# Side-chain replacements in a nanobody modelled against ribonuclease P protein

A cysteine near the end of the target chain marks the site studied here. It lies on an arginine-rich helix, beside a strand that offers a phenylalanine, a lysine and backbone groups available for hydrogen bonding. The target is the protein component of ribonuclease P from Nitrosospira multiformis, and the binder is a 124-residue nanobody. Every complex described is a computer model, and every binding outcome is a prediction drawn from such models, with nothing measured.

Target sequence: MLQVFAKPNGLLHSRLGLIVAGKIERLAVNRNRVKRVLREVFRARQEDMAGLDLVMRLRCRASDRSPVQLADEARRLMIRLQQCRE

Starting nanobody: QVQLVESGGSLVQPGGSLRLSCAASGRTSSLLTVGWFRQAPGKEREFVAAIYTLRGKTNYADSAKGRFTLSRDNTKNTVYLQMNSLKPDDTAVYYCAASEYILPLFEETDEFYWGQGTQVTVSS

Predicted complex (target, then binder):
Amino acid sequence: MLQVFAKPNGLLHSRLGLIVAGKIERLAVNRNRVKRVLREVFRARQEDMAGLDLVMRLRCRASDRSPVQLADEARRLMIRLQQCRE
Amino acid sequence: QVQLVESGGSLVQPGGSLRLSCAASGRTSSLLTVGWFRQAPGKEREFVAAIYTLRGKTNYADSAKGRFTLSRDNTKNTVYLQMNSLKPDDTAVYYCAASEYILPLFEETDEFYWGQGTQVTVSS
């Protein structure tokens, strides 16, 4: 459902970019809901991601699914991204 | 602007070993993830192993764990896949793939630089 990728940014903090395309989620209310969920997940682990610019791209429609499912996937991918740095 | 050249593919007997090489040239300092996929005849290309260049962390597909080892020589911009205990099911064209991004999932649908592939055949 979600794609995550990152690059080093040379900074002491992390930054988040979100890609929620209208062809994936047609209604603005649904796009905004997805973005809010993803920002909350990012904020909770932001210190662990210091030095990275992250992009999260929605690959599949998420509007019929629980916000918990989206948050769990995003959290798992951020943890996995941190492990790539170990 | 990055070129990847695989080498080392050959015919081996079951239980044998083989080491594949992926030599990178061009703007290689930008590469953050390098790895291997393979494609058997009539099958989709599948992930084998990847290494993250920042600290050398490795990740393996379940089919490769315990038998294959990925390593890197930064002085030669080369990644090696040591394959042990080879089985006929390992027969495939092996492709080197590299990305300028850190990719927590190393998936065929990601944007990669690709090598042309090297054939590995495991047969009695």

Residues are numbered sequentially along each chain, without an antibody numbering scheme. At the start, the binder's CDR3 loop spans the site, with Tyr101, Ile102 and Leu103 along the target strand and Pro104 and Leu105 against the helix. From CDR1, Leu32 meets target Lys7 and Pro8, while Tyr52 and Lys57 of CDR2 rest on target Cys84. Each trial modifies the best design so far and is compared with it.

## Trial 1: N59M/P104F

With N59M/P104F, predicted affinity falls sharply. Binder Asn59, in CDR2, only grazes target Arg80, but Pro104 fits against target Val4, Arg80 and Leu81 and makes a backbone hydrogen bond to Arg80. The variant has no reliable pose. Phenylalanine may be too bulky for the proline's place, although the two replacements cannot be judged separately.

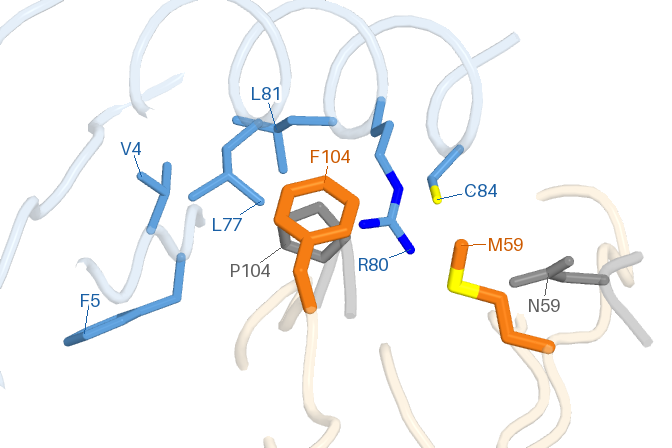
N59M/P104F near target Val4, Arg80 and Leu81, with old side chains in gray, new ones in orange and target residues in blue. Here and below, any dashes link polar atoms that lie close in one sampled model; the discussion ignores those that don't recur across predictions.

## Trial 2: L32F/L54R

L32F/L54R is disfavored by the calculation. Binder Phe32 keeps the leucine's contact with target Pro8 but loses Lys7, and Arg54 in CDR2 gives up a marginal contact with Pro8. Binder Ile102 also slips off target Ala6 and Cys84. A new salt bridge between binder Glu100 and target Lys7 apparently does not make up for the lost packing.

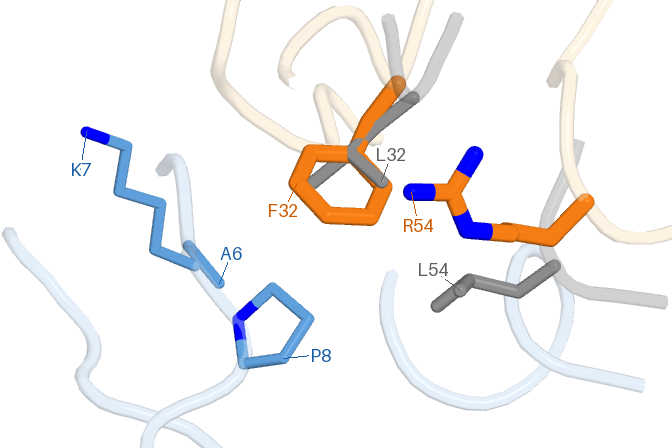
L32F/L54R beside target Ala6, Lys7 and Pro8.

## Trial 3: L32I/Y101L

Predicted binding is weaker for L32I/Y101L. Binder Ile32 still reaches target Pro8, and Leu101 still reaches Phe5, but both lose Lys7. A lysine's long hydrocarbon stem is a useful packing surface, and leaving it uncovered may explain the result.

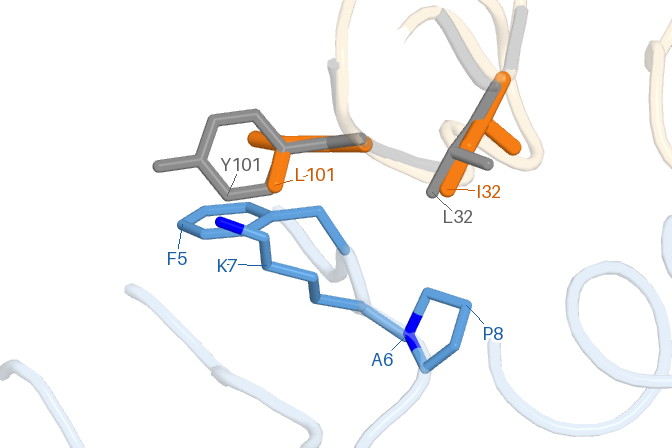
L32I/Y101L with target Phe5, Lys7 and Pro8.

## Trial 4: Y101P/I102V

Y101P/I102V gives a much lower predicted affinity. No dependable pose remains. In the parent, binder Tyr101 covers target Phe5 and Lys7, while Ile102 forms a backbone-to-backbone hydrogen bond with Ala6 and packs against Ala6, Leu81 and Cys84. Proline removes the aromatic ring and constrains the backbone next to that bond, and valine shortens a side chain that links strand to helix. Either could be damaging.

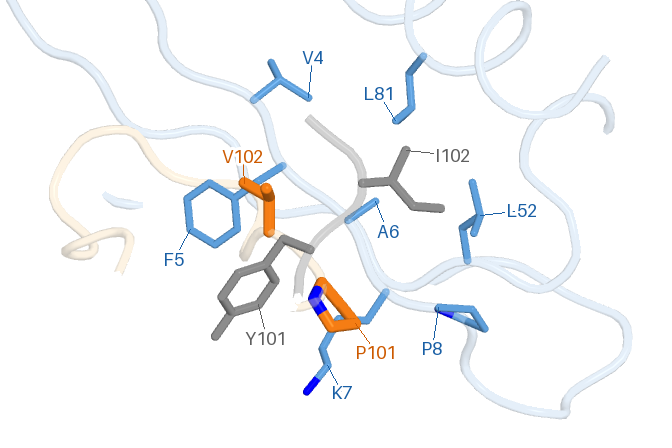
Y101P/I102V laid onto the earlier design's pose, near target Phe5, Ala6, Lys7 and Leu81.

## Trial 5: Y52D/Y101A

The calculation strongly disfavors Y52D/Y101A. The binder loses two aromatic rings, one from target Cys84 and one from Phe5 and Lys7, and cannot be placed with confidence. Neither a small acid nor a methyl group is likely to supply comparable nonpolar surface.

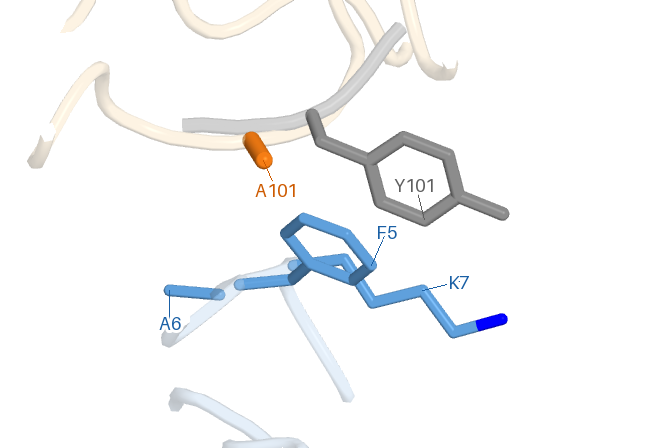
Y101A beside target Phe5, Ala6 and Lys7.

## Trial 6: R55H/I102V

Under R55H/I102V, predicted binding is far weaker. The pose is again uncertain. Binder Arg55, in CDR2, only brushes target Arg85 and Glu86, so suspicion falls on the shortening of the well-packed Ile102. Both variants containing Val102 fare badly, but each carries a second replacement, which leaves this an inference.

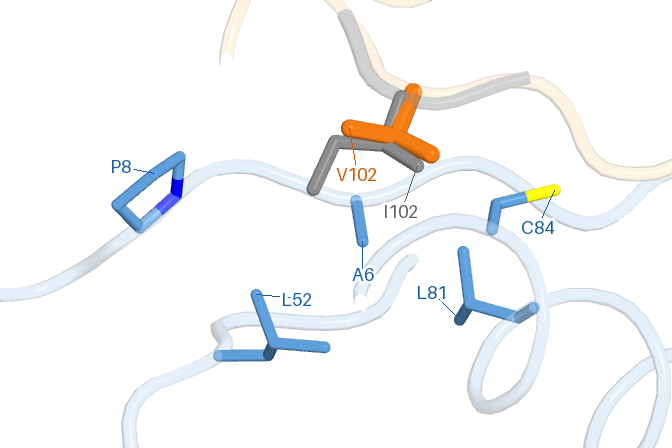
I102V among target Ala6, Leu81 and Cys84.

## Trial 7: P104I

P104I alone makes predicted affinity fall steeply. Binder Ile104 touches target Leu77, Arg80, Leu81 and Cys84, yet the proline's contact with Val4 and its backbone hydrogen bond to Arg80 are gone. Nearby, binder Ile102 loses its packing on target Ala6 and Cys84, and Leu105 leaves Arg80. The compact proline ring probably holds the loop in a shape that lets its neighbors fit.

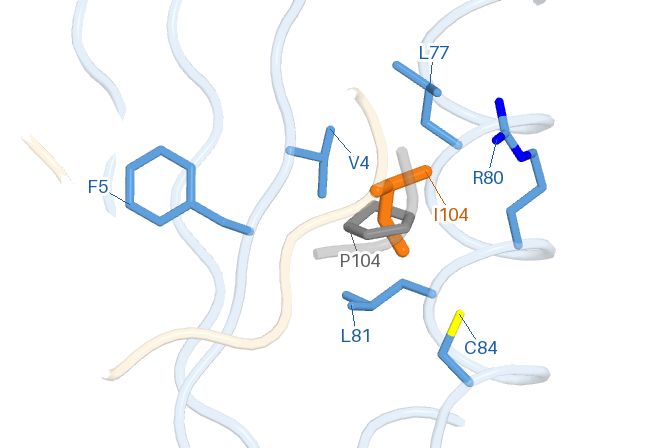
P104I with target Val4, Leu77, Arg80, Leu81 and Cys84.

## Trial 8: L103S/P104M

Predicted affinity is far lower with L103S/P104M, which yields no trustworthy pose. Serine removes the binder leucine that lay against target Phe5, and flexible methionine displaces the proline at the helix. The outcome agrees with a need for Pro104, though the serine may contribute.

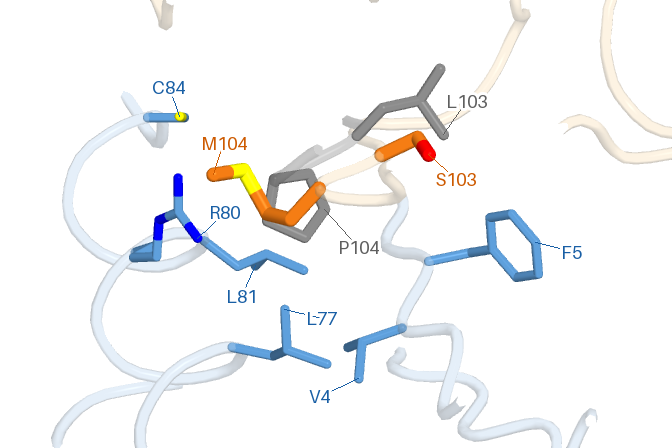
L103S/P104M near target Val4, Phe5, Arg80 and Leu81.

## Trial 9: L32G

L32G weakens predicted binding. Without a side chain, binder position 32 no longer holds target Lys7 or Pro8. Salt bridges appear from binder Lys57 to target Glu86 and from binder Glu100 to target Lys7, but they seem not to offset the lost packing or the added flexibility of glycine.

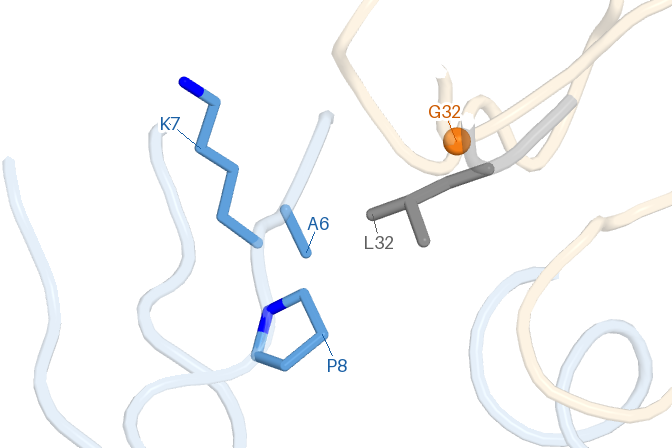
L32G beside target Lys7 and Pro8.

## Trial 10: Y52I

For Y52I, predicted affinity is lower. Isoleucine still meets target Cys84, and the bridge from binder Glu100 to target Lys7 forms, but binder Ile102 loses its packing on target Ala6. The broad tyrosine ring may help position CDR3, although the contacts give only a partial explanation. The starting nanobody remains the best design so far.

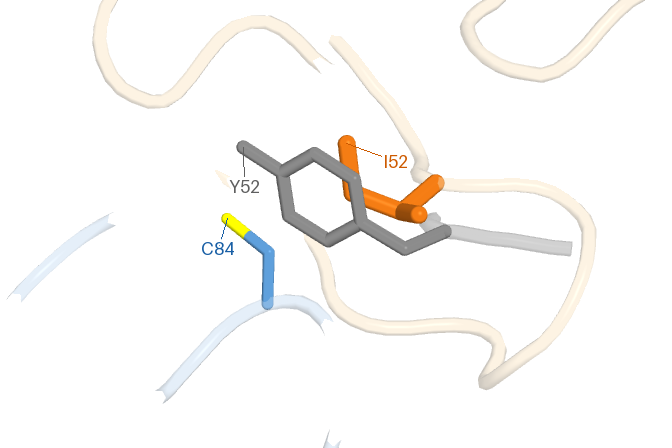
Y52I against target Cys84.

## Trial 11: E107T/T109D

With E107T/T109D, predicted affinity rises. In the binder's CDR3, Glu107 only skims target Arg59, and Thr109 has no lasting contact. Afterwards Thr107 is free of the target, while Asp109 packs against Arg59 and forms a salt bridge with it. The negative charge has in effect moved to a position that seems better placed to meet the arginine. Both replacements are carried forward.

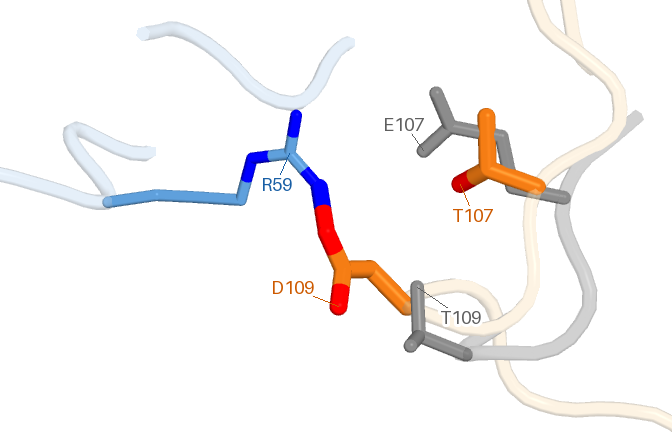
E107T/T109D near target Arg59.

## Trial 12: D110F

D110F is favored by the calculation. The binder trades a hydrogen bond from Asp110 to target Gln3 for packing of Phe110 on target Phe5. Binder Glu100 gains its bridge to target Lys7, and Pro104 reaches Leu77, while binder Lys57, Ile102 and Leu105 lose packing on target Cys84, Ala6 and Arg80, respectively. Pairing two aromatic rings plausibly buries enough nonpolar surface to outweigh these losses. Phe110 joins the best design so far.

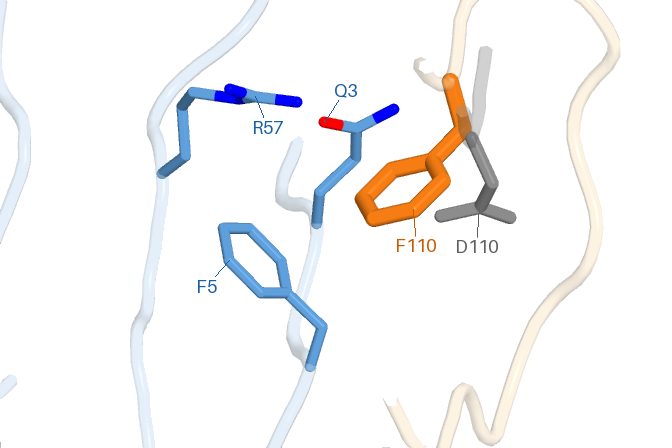
D110F with target Gln3, Phe5 and Arg57.

## Trial 13: R55S/D109T

Predicted affinity falls with R55S/D109T. Binder Arg55 by now hydrogen-bonds to the backbone of target Arg85 and lies against Glu86, whereas serine bonds to the Cys84 backbone and touches Arg85. Binder Thr109 gives up the aspartate's salt bridge to target Arg59 and its hydrogen bond to Gln3. Since position 55 finds substitute contacts, the missing acid is the likelier cause.

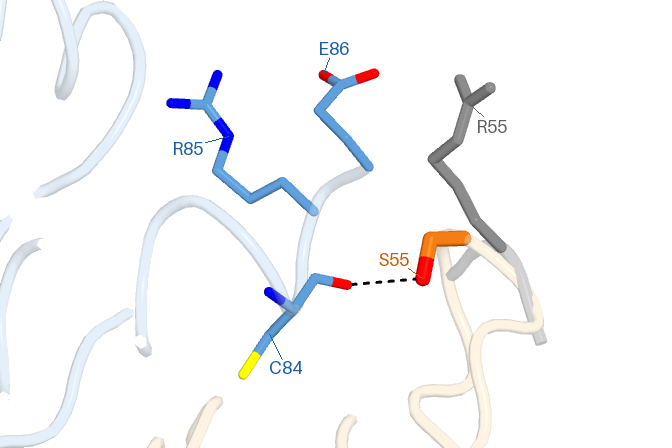
R55S beside target Cys84, Arg85 and Glu86.

## Trial 14: Y101D/L105A

Y101D/L105A leads to weaker predicted binding. Binder Asp101 forms a salt bridge with target Lys7 but loses the tyrosine's contact with Ala6, and Ala105 scarcely reaches Leu77, where leucine packed. Binder Glu100 exchanges its own bridge to Lys7 for a backbone hydrogen bond, and the bridge from binder Glu111 to target Arg57 disappears. The new acid thus appears to take over an existing partner while the interface loses packing.

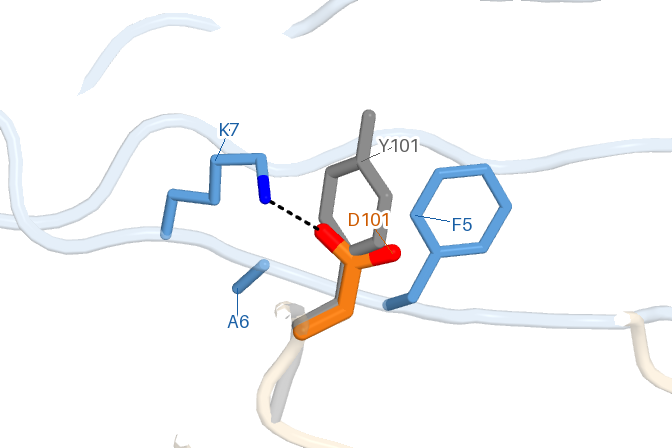
Y101D with target Phe5, Ala6 and Lys7.

## Trial 15: L32E/L105E

Predicted binding is stronger with L32E/L105E. Where binder Leu105 touched only target Leu77, glutamate forms salt bridges with Arg76 and Arg80 and packs on Leu77 and Arg80. Its hydrocarbon stem suits the leucine, and its charged tip suits the arginines. Binder Glu32 retains target Pro8 but loses Lys7; elsewhere, binder Ile102 gains target Arg85, and Pro104 loses Val4 and Leu77. The contacts point to Glu105 as the source of the gain, though neither replacement is tested alone. Both are kept.

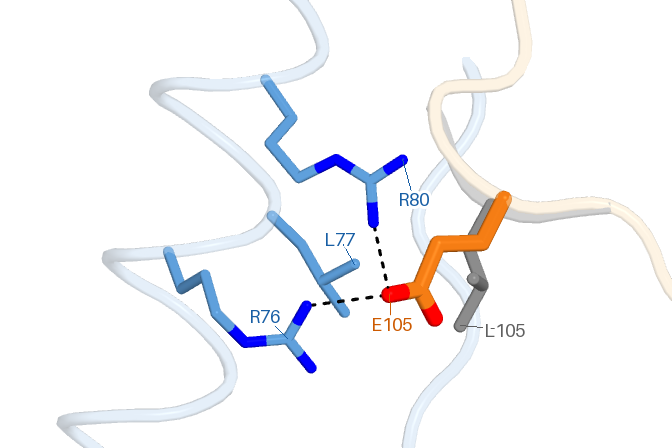
L105E against target Arg76, Leu77 and Arg80.

## Trial 16: L54V

L54V leaves predicted affinity about the same. Binder Leu54 now rests on target Arg85, and the shorter valine loses that contact, suggesting that this peripheral packing contributes little. Leucine is retained.

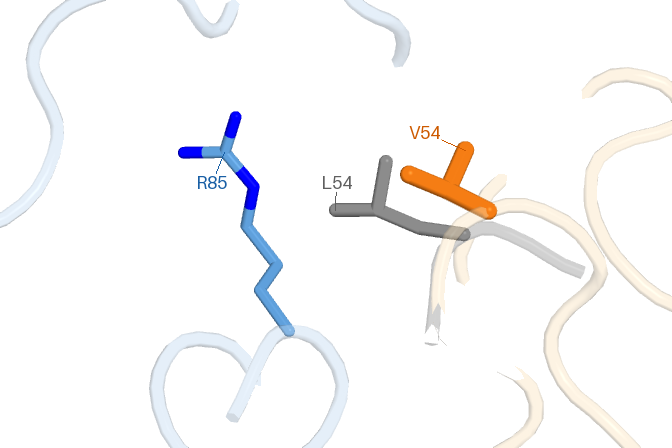
L54V beside target Arg85.

## Trial 17: D109P

The calculation disfavors D109P. Proline makes neither of the binder aspartate's links, to target Gln3 and Arg59, and renewed packing of binder Leu103 on target Phe5 and Pro104 on Val4 does not compensate. This single replacement supports the value of Asp109, although proline may also alter the backbone.

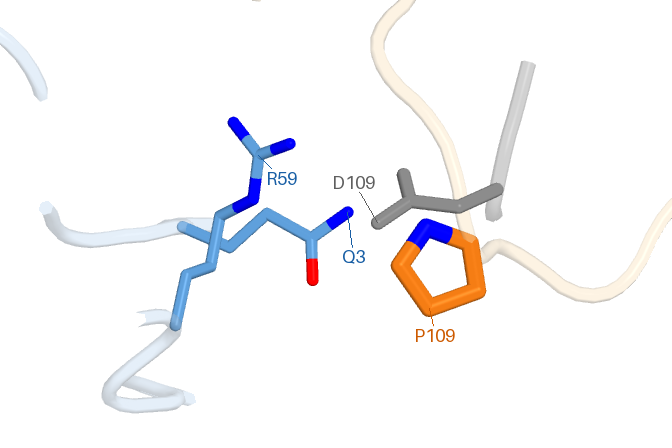
D109P near target Gln3 and Arg59.

## Trial 18: L54W/D109M

Predicted affinity is lower for L54W/D109M. Binder Trp54 packs on target Arg85 as leucine did, but neighboring Arg55 loses its hydrogen bond to that residue's backbone. Binder Met109 makes no steady contact with the target. Threonine, proline and methionine at 109 all accompany a decline, consistent with a preference for negative charge opposite target Arg59.

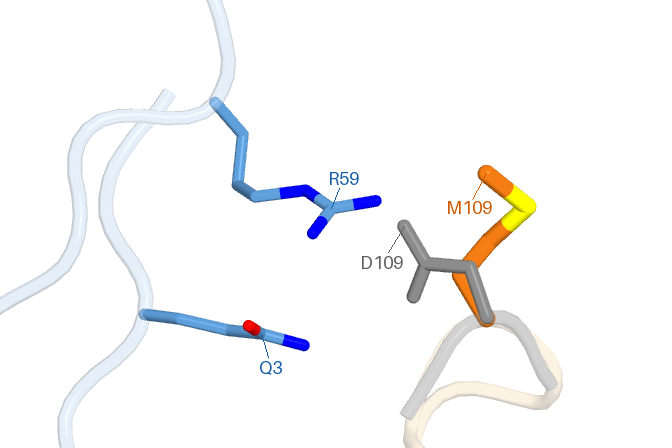
D109M near target Gln3 and Arg59.

## Trial 19: Y101F/F110D

With Y101F/F110D, predicted affinity falls. Binder Phe101 preserves the tyrosine's packing on target Phe5, Ala6 and Lys7. Binder Asp110 recovers its hydrogen bond to target Gln3 but leaves Phe5, and the bridge from binder Glu111 to target Arg57 is lost, amid smaller shifts in packing. Reversing the favorable D110F probably explains the decline, so the value of the tyrosine hydroxyl remains unresolved.

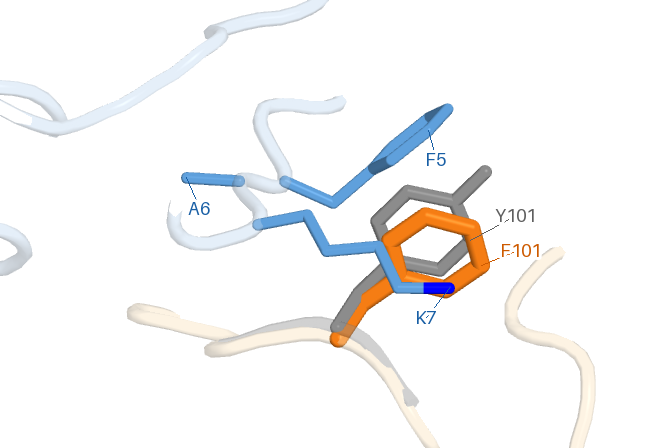
Y101F with target Phe5, Ala6 and Lys7.

## The final design and what the target favors

The best design overall comes from trial 15 and carries L32E/L105E/E107T/T109D/D110F. Its predicted binding is much stronger than that of the starting nanobody, and its interface is modelled with confidence.

Final nanobody: QVQLVESGGSLVQPGGSLRLSCAASGRTSSLETVGWFRQAPGKEREFVAAIYTLRGKTNYADSAKGRFTLSRDNTKNTVYLQMNSLKPDDTAVYYCAASEYILPEFTEDFEFYWGQGTQVTVSS

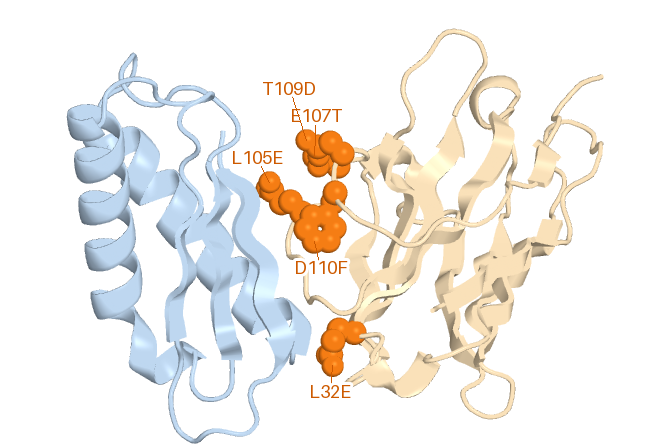
The whole final complex, with the target in pale blue, the binder in pale orange and side chains that differ from the start as orange spheres.

The predictions favor a closely fitted CDR3 core. Binder position 101 suits an aromatic ring over target Phe5, Ala6 and Lys7, with a second ring from position 110 on Phe5. Isoleucine at 102 pairs its backbone with target Ala6 and reaches Leu81 and Cys84, while proline at 104 sits against Arg80 and Leu81. Outside this loop, the models prefer tyrosine at binder position 52, on target Cys84, and a side chain at 32 that reaches Pro8.

Around that core, the calculation favors acids placed within reach of the target's basic residues. In the final model, binder Glu105 pairs with target Arg76 and Arg80, Asp109 with Arg59, Glu100 with Lys7, and Glu111 with Arg57. The reverse pairing joins binder Lys57 to target Glu86.

The predictions argue against replacing binder Pro104, shrinking the side chains at 52, 101 or 102, emptying position 32, or removing the acid at 109, though the evidence at 101 and 102 comes only from paired replacements. On this target, an added salt bridge appears most useful when the packing beside it is preserved.